The target is a STAS domain-containing protein from Planctomycetota.

Target sequence: MAIKYHYLRVKDVQDVVVAEFIQSSILDETAIDRVGKEFEQLILEAATAKKLLLNFRAIEYMSSAMIGKLILLNKNCKNAKIKFKVCNVTGNILEVFQIMKIGKVIDIQKDEKSAIAAFSGPSIGKWFGLS

Starting binder sequence: SADAMVDRLLALAGLGGDPEEAKEEAGIDENGDAIVDNEELLAALKRAAKTTTNPAVLKEIKDNIEVVEMLIEMFEEIEAAQ

Computed backbone of the complex, before any changes:
Amino acid sequence: MAIKYHYLRVKDVQDVVVAEFIQSSILDETAIDRVGKEFEQLILEAATAKKLLLNFRAIEYMSSAMIGKLILLNKNCKNAKIKFKVCNVTGNILEVFQIMKIGKVIDIQKDEKSAIAAFSGPSIGKWFGLS
Amino acid sequence: SADAMVDRLLALAGLGGDPEEAKEEAGIDENGDAIVDNEELLAALKRAAKTTTNPAVLKEIKDNIEVVEMLIEMFEEIEAAQ
């Protein structure tokens, strides 16, 4: 039976499980705990494709408690051998990530298109002669 | 400085002064990464926790401490796996 998402919208794009925050902010502790459970569900969704992207396009604020959930998601992906990336981290959230140096731990891509392309691994050869 | 980074984190959470003013004091390098390392940031967060009386601000500081502690552990794990 499919598990319902309340705070994330989830889709498949080119063999990547793509999750996107629906709300611009998530402040309530109960909501933050729910997002944590939805993150655990994402691991199950990505079990076959082993590629998970979290898109920050809609979210404008992320509390430290939510950042803790994000770091846990990253650790669980590593343990499950799931390639995990984030994208569209901008504004104040990007600044928090820079202060804490989250980019040293979590792969941050500019946007969804760039992130999807990056999951192809080191396809460096196909860049030769790119017009 | 590390204390400026804490002020910036609180401002970005809506719990402090002007976010733009705090940004100039935070010390960000050419790549956009903070100059202050996470051990220094952790120490500054712990100092701020000792002097903070506002419950909402104190909770945010404590949550930041937990996050930074997790990050320090992950940095150590990454180095150990090298």

Every structure and every effect on binding described here comes from computation, not from experiment.

The first variant changes arginine 8 to tyrosine in the binder's first helix. Its predicted effect on binding, judged against the starting design, is an improvement. Arg8 forms a salt bridge with the target's Glu95 and rests against its Ile99. Tyrosine keeps both partners, now hydrogen bonding to the glutamate, while the binder's Lys23 supplies a new salt bridge to it. A ring with a polar tip plausibly suits this border between greasy and charged surface. Tyr8 joins the running best.

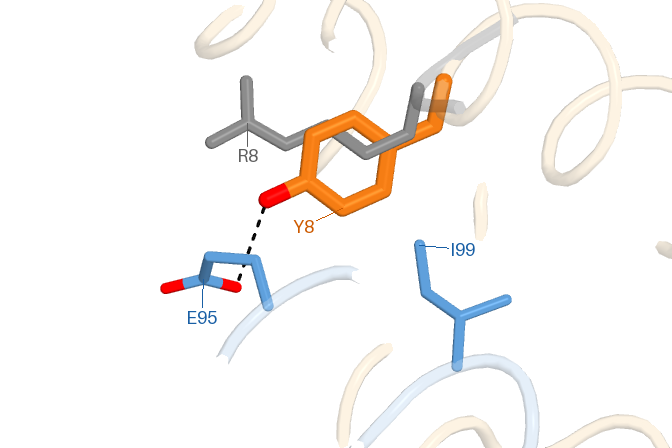
Arginine 8 to tyrosine, with the old side chain in gray, the new one in orange and the target's Glu95 and Ile99 in blue. Dashes in these pictures mark polar contacts in a single prediction; the text follows the consensus of the predictions, so the two can differ.

Next come tyrosine 8 to methionine, leucine 9 to phenylalanine, leucine 12 to tyrosine and glutamate 73 to histidine. This variant is predicted to bind far less strongly than the running best. The hydrogen bond to the target's Glu95 passes from binder position 8 to Tyr12, but Phe9 loses the target's Ile99, and His73 gives up a salt bridge to its Lys75. Any of these changes could contribute.

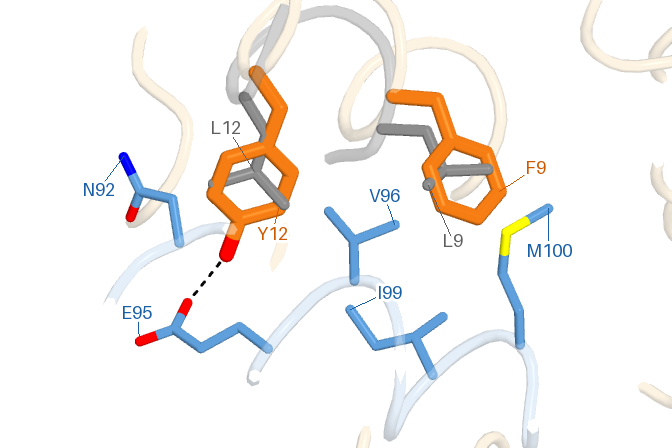
Leucine 12 to tyrosine and leucine 9 to phenylalanine, with the target's Asn92, Glu95, Val96, Ile99 and Met100.

Methionine 74 to glutamine, in the fourth helix, yields a binder expected to grip the target more firmly than the running best. Methionine only leans on the target's Val105. Glutamine keeps that contact, adds one with the target's Lys75, and hydrogen bonds to its Asn74 and the backbone of its Ile71. An amide can both donate and accept hydrogen bonds, which may explain its fit at this partly polar site. Gln74 is carried forward.

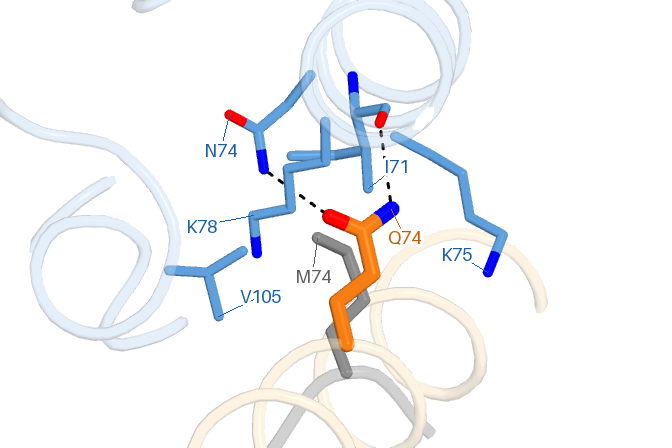
Methionine 74 to glutamine, with the target's Ile71, Asn74, Lys75, Lys78 and Val105.

With alanine 34 to leucine, glutamate 60 to methionine, glutamine 74 to leucine and phenylalanine 75 to leucine, the modelled binder falls far short of the running best. Leu74 cannot make glutamine's hydrogen bonds, Met60 loses the one to the target's Ser64, and position 34 no longer bonds through the backbone to the target's Lys101. Leu75 still lies against the target's Lys104. The added nonpolar contacts apparently do not repay the lost polar ones.

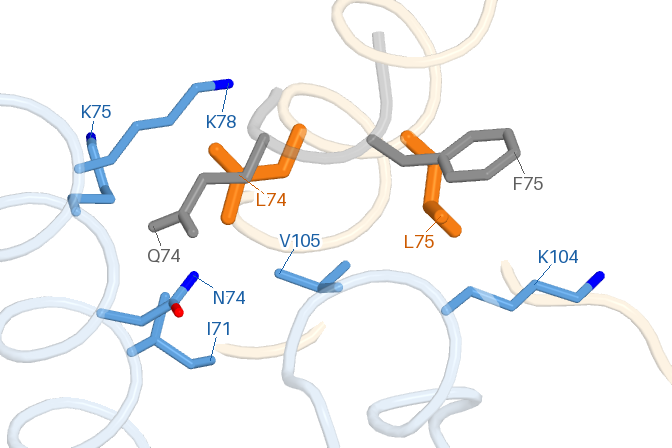
Glutamine 74 to leucine and phenylalanine 75 to leucine, with the target's Ile71, Asn74, Lys75, Lys104 and Val105.

Aspartate 37 to glutamate, in the third helix, seems in the prediction to bind about as strongly as the running best. Aspartate only grazes the target's Lys101, whereas the longer glutamate forms a salt bridge with it. Such bridges often earn little when water competes for both charges, which may be the case here. Asp37 stays.

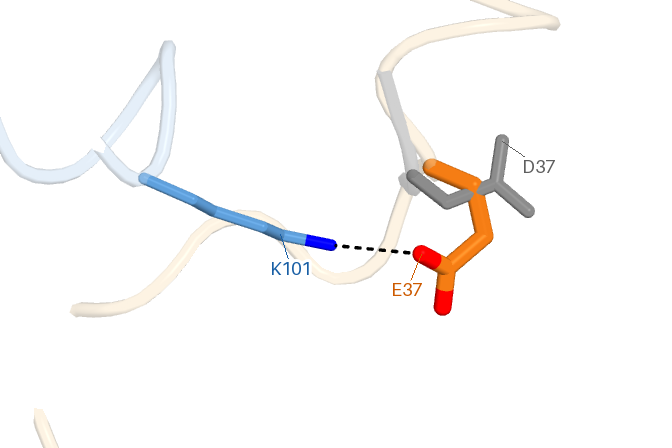
Aspartate 37 to glutamate, with the target's Lys101.

The computed effect of asparagine 31 to histidine, in a binder loop, is roughly neutral. Asn31 has a backbone hydrogen bond to the target's Gln98, which His31 hardly reaches. That bond appears dispensable, and the running best is unchanged.

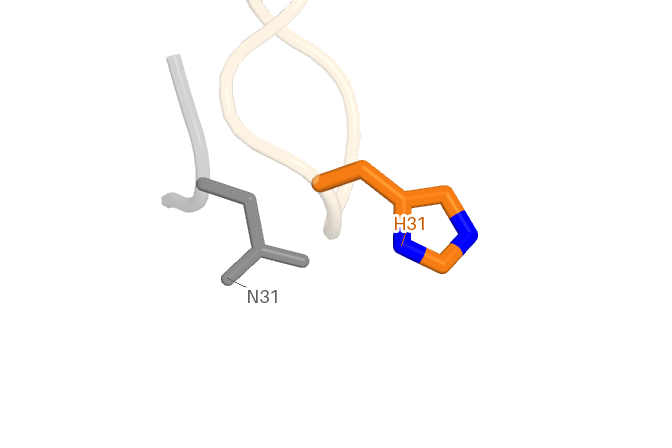
Asparagine 31 to histidine, with the old binder laid onto the new pose and no target residue near enough to draw.

The neighboring mutation, glycine 32 to alanine, is predicted to bind less strongly than the running best. Glycine only brushes the target's Gln98, and alanine has no lasting contact. Nearby, the target's Ile99 trades the binder's Ala34 for its Ile28. The loop may be shifting, but the contacts offer no clear cause, and the variant is set aside.

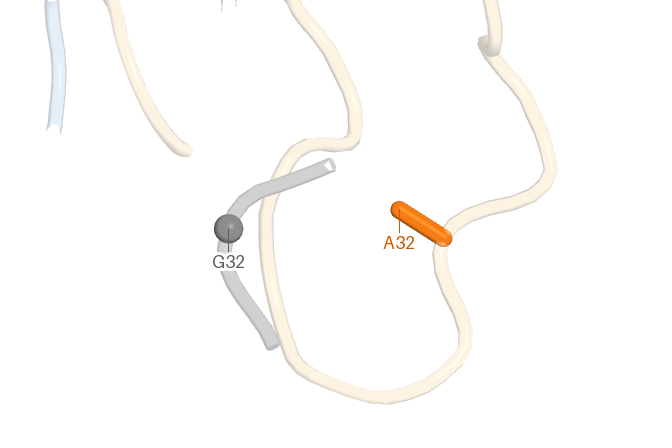
Glycine 32 to alanine, with the old binder laid onto the new pose and no target residue near enough to draw.

Combining methionine 5 to lysine, alanine 13 to tryptophan, glutamate 30 to proline and glycine 32 to alanine yields a binder predicted to grip more firmly than the running best. Ala13 scarcely reaches the target's Tyr61, but tryptophan lies against the target's Tyr61 and Val96 and hydrogen bonds to the backbone of its Met62. Lys5 retains the contact with the target's Ile99, while Pro30 and Ala32 skim its Lys101.

Tryptophan's broad ring and hydrogen-bond donor make an attractive explanation, but no variant tests it alone. All four mutations are carried forward, including Ala32, which was unfavorable by itself.

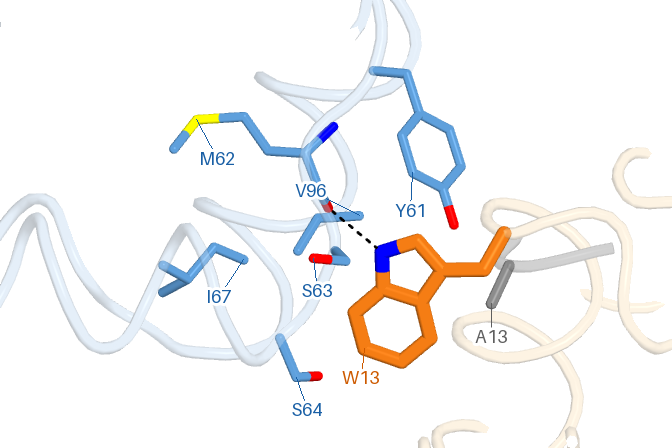
Alanine 13 to tryptophan, with the target's Tyr61, Met62, Ser63, Ser64, Ile67 and Val96.

Given proline 30 to tyrosine, leucine 41 to tryptophan, lysine 59 to serine and glutamine 74 to glutamate, the binder greatly underperforms the running best in the model. Glu74 exchanges a hydrogen bond to the target's Asn74 for salt bridges to its Lys75 and Lys78, and Tyr30 reaches its Glu95, Gln98 and Lys101. However, Ser59 loses the salt bridge to the target's Glu29. Trp41 also settles on the target's Ile99 as the binder's Lys5, Leu9 and Ile28 leave it, suggesting that new bulk displaces established packing.

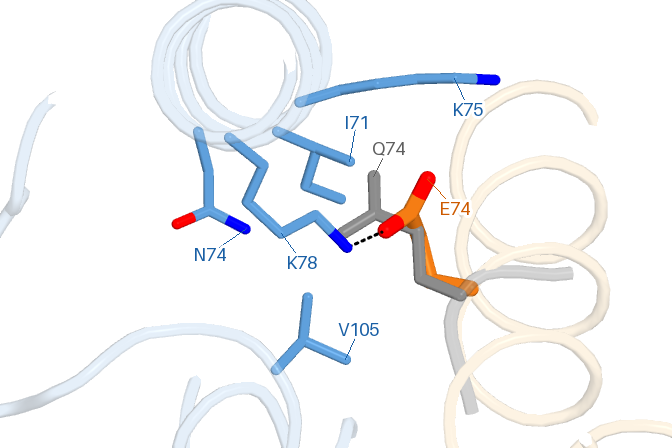
Glutamine 74 to glutamate, with the target's Ile71, Asn74, Lys75, Lys78 and Val105.

A variant with leucine 12 to valine, asparagine 64 to leucine, phenylalanine 75 to leucine and glutamate 77 to aspartate looks, by computation, much weaker than the running best. Leu12 covers the target's Asn92, Glu95 and Val96, a patch the shorter valine hardly reaches. Leu64 replaces a hydrogen bond to the target's Ser64 with packing, Leu75 loses its Lys101, and Asp77 gives up a faint contact with its Lys75. Shorter side chains may leave the interface underfilled.

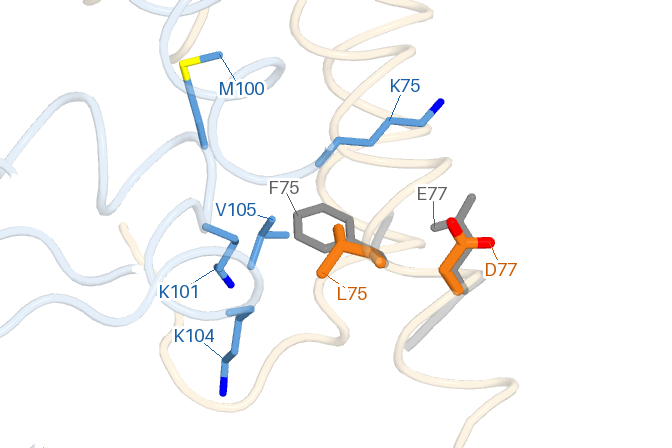
Phenylalanine 75 to leucine and glutamate 77 to aspartate, with the target's Lys75, Met100, Lys101, Lys104 and Val105.

The predicted effect of alanine 32 to tyrosine is a reduction in binding from the running best. Both residues merely skim the target's Lys101, so the ring finds no new partner. Farther away, the binder's Trp13 loses the target's Val96 and its Ile78 loses the target's Val105, though other packing appears. Any effect of this loop position is probably indirect.

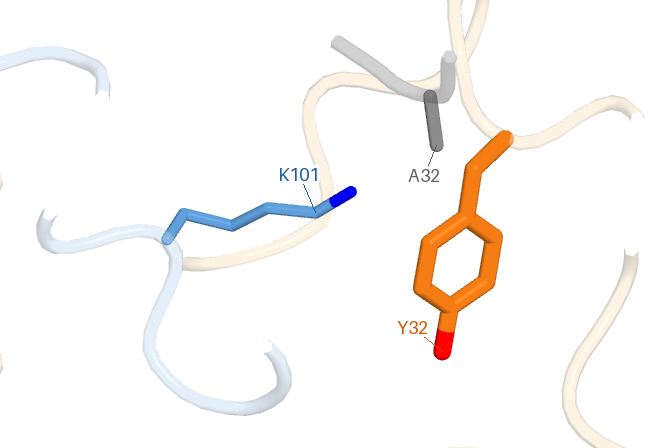
Alanine 32 to tyrosine, with the old binder laid onto the new pose and the target's Lys101 drawn.

Tyrosine 8 to arginine, proline 30 to glutamate and alanine 32 to glycine, all reversions, are joined by asparagine 64 to tyrosine. This variant is expected to bind far less strongly than the running best. Arg8 regains its salt bridge to the target's Glu95 as the binder's Lys23 loses its own, mirroring the first variant. Glu30 and Gly32 make no stable contact. Tyr64 packs against the target's Ser64 and Met100 without asparagine's hydrogen bond, and the binder's Trp13 loses its bond to the target's Met62.

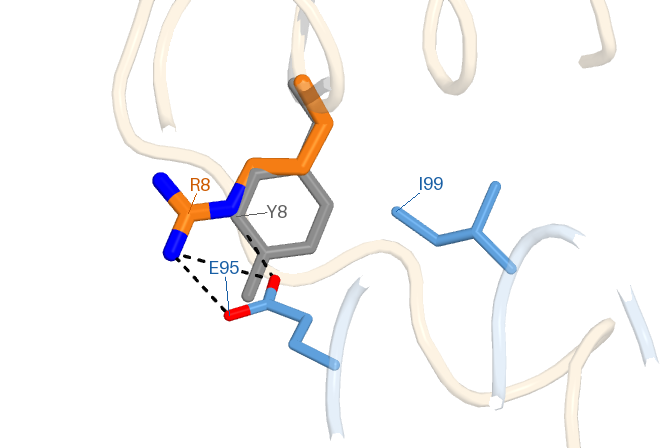
Tyrosine 8 to arginine, with the target's Glu95 and Ile99.

Asparagine 64 to leucine, valine 67 to methionine, phenylalanine 75 to glycine and glutamate 77 to aspartate give a binder with a much looser predicted grip than the running best. Met67 extends valine's footprint to the target's Ile67, Gly68 and Ile71. But Gly75 surrenders nearly all of the ring's packing on the target's Lys101, Lys104 and Val105, Leu64 again lacks the bond to its Ser64, and Asp77 has no partner. Glycine also tends to destabilize helices, a possible further cost.

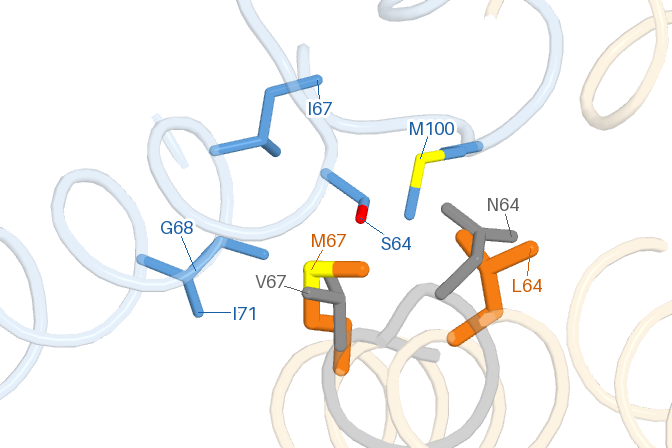
Valine 67 to methionine and asparagine 64 to leucine, with the target's Ser64, Ile67, Gly68, Ile71 and Met100.

With lysine 5 to arginine, isoleucine 28 to methionine, lysine 59 to arginine and valine 67 to leucine, the modelled binder performs far below the running best. Met28 stays on the target's Ile99 and Leu67 adds its Ile67. Yet Arg5 largely leaves the target's Ile99, Arg59 loses the salt bridge to its Glu29, and the binder's Trp13 parts from the target's Tyr61. Preserving a charge does not guarantee preserving its contact.

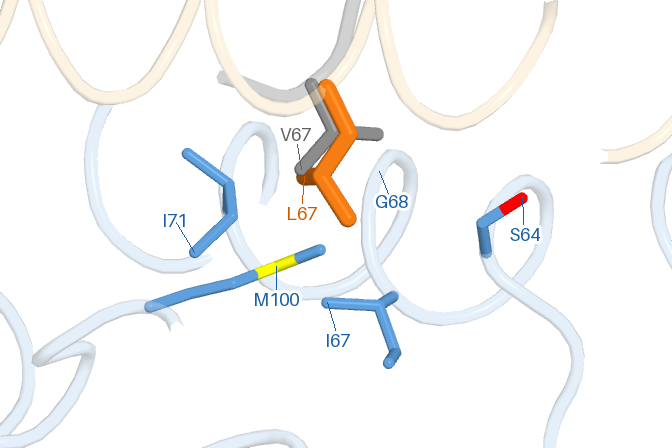
Valine 67 to leucine, with the target's Ser64, Ile67, Gly68, Ile71 and Met100.

Alanine 32 to valine, aspartate 37 to proline, leucine 41 to valine and glutamine 74 to histidine together appear, in the model, to bind far more weakly than the running best. Pro37 loses the salt bridge that aspartate now makes with the target's Lys101, and His74 touches the target's Val105 without bonding to its Asn74. Neither valine holds a contact. The binder's Asp29 and Asn38 also lose backbone-mediated bonds to the target's Lys101 and Met100, respectively, perhaps because proline distorts the third helix.

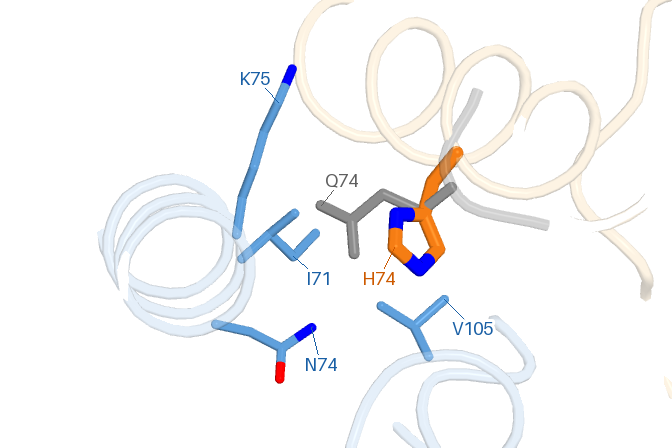
Glutamine 74 to histidine, with the target's Ile71, Asn74, Lys75 and Val105.

The computed effect of leucine 12 to phenylalanine, aspartate 29 to glutamine, proline 30 to arginine and glutamate 60 to glutamine is a large reduction in binding. Phe12 trades the target's Glu95 for its Tyr61, while the binder's Trp13 slips off the target's Val96, possibly through crowding. Gln60 loses glutamate's hydrogen bonds to the target's Ser64. Gln29 and Arg30 meet the target's Lys101 much as their predecessors do.

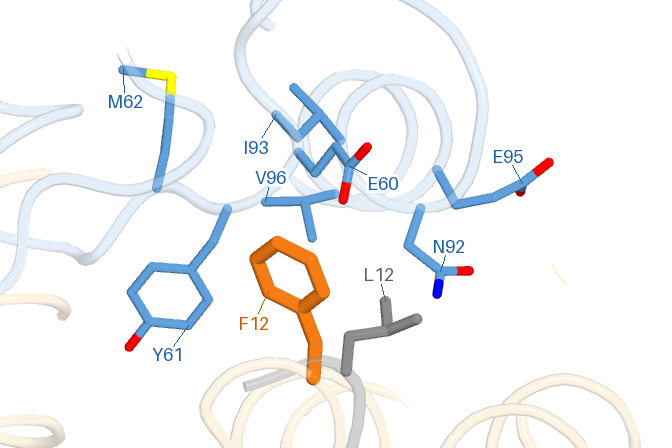
Leucine 12 to phenylalanine, with the target's Tyr61, Met62, Asn92, Glu95 and Val96.

Glutamate 60 to glutamine, aspartate 63 to serine, methionine 70 to glutamine and leucine 71 to isoleucine all lie in the fourth helix. The variant is predicted to bind much less strongly than the running best. Ser63 removes a like-charge approach to the target's Glu29 and bonds to its Ser64, and the new Ile71 keeps leucine's partners. However, Gln60 loses the bond to the target's Ser64 backbone, and Gln70 nearly abandons the target's Ile71 and Leu72, a greasy surface that probably suits methionine better.

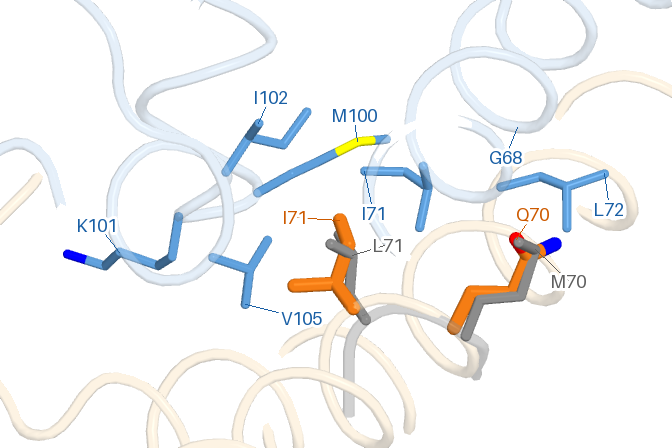
Leucine 71 to isoleucine and methionine 70 to glutamine, with the target's Gly68, Ile71, Leu72, Met100, Ile102 and Val105.

Valine 68 to isoleucine yields a binder expected to grip about as firmly as the running best. The extra carbon turns a glancing contact with the target's Met100 into proper packing. That methionine already has the binder's Val67 and Leu71 against it, so there may be little left to gain. Val68 stays.

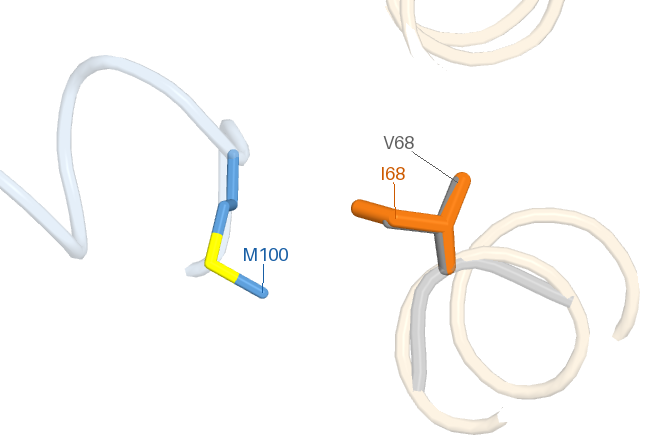
Valine 68 to isoleucine, with the target's Met100.

With asparagine 31 to lysine, leucine 71 to isoleucine, glutamate 77 to lysine and isoleucine 78 to glutamate, the binder is predicted to fall well behind the running best. The new Ile71 exchanges the target's Ile102 for its Val105, and Glu78 gives up packing on that valine for a salt bridge to the target's Lys78. Neither new lysine finds a partner, and Lys77 puts positive charge near the target's Lys75. The bridge seemingly cannot offset these changes.

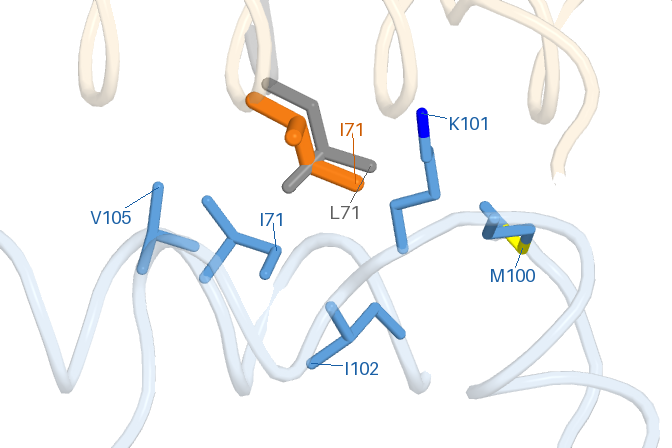
Leucine 71 to isoleucine, with the target's Ile71, Met100, Lys101, Ile102 and Val105.

The best design overall comes from the eighth variant and carries Lys5, Tyr8, Trp13, Pro30, Ala32 and Gln74. It is predicted to bind far better than the starting design, and its modelled interface is a confident one.

Final sequence: SADAKVDYLLALWGLGGDPEEAKEEAGIDPNADAIVDNEELLAALKRAAKTTTNPAVLKEIKDNIEVVEMLIEQFEEIEAAQ

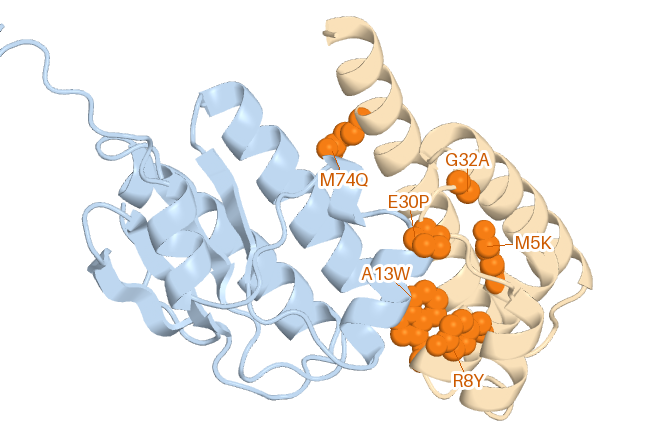
The final complex, with the target in pale blue, the binder in pale orange and side chains that differ from the start as orange spheres.

The predictions favor a binder that covers the target's hydrophobic surface with its first and fourth helices. In the first, Leu9, Leu12 and Trp13 cover the target's Val96, with tryptophan extending to its Tyr61 and Met62. In the fourth, nonpolar Val67, Met70, Leu71, Phe75 and Ile78 span the target's Ile71, Leu72, Met100, Ile102 and Val105.

At the borders, the predictions favor side chains that can hydrogen bond. The firmest evidence, from single mutations, is for tyrosine at binder position 8, by the target's Glu95 and Ile99, and glutamine at 74, by the target's Asn74. The binder's Glu60 and Asn64 bond to the target's Ser64, its Lys59 pairs with the target's Glu29, and its Asp29, Asp37 and Asn38 hold the target's Met100 and Lys101. These look worth keeping, although variants that lose these contacts always carry other mutations too.

With the same caution, the predictions argue against shrinking the binder's Leu12 or Phe75, putting aromatic rings at 12, making 70 or 78 polar, and placing proline at 37 or glycine at 75. Tyrosine at 32 is unfavorable even alone. An extra salt bridge or a little more packing does not by itself assure better predicted binding.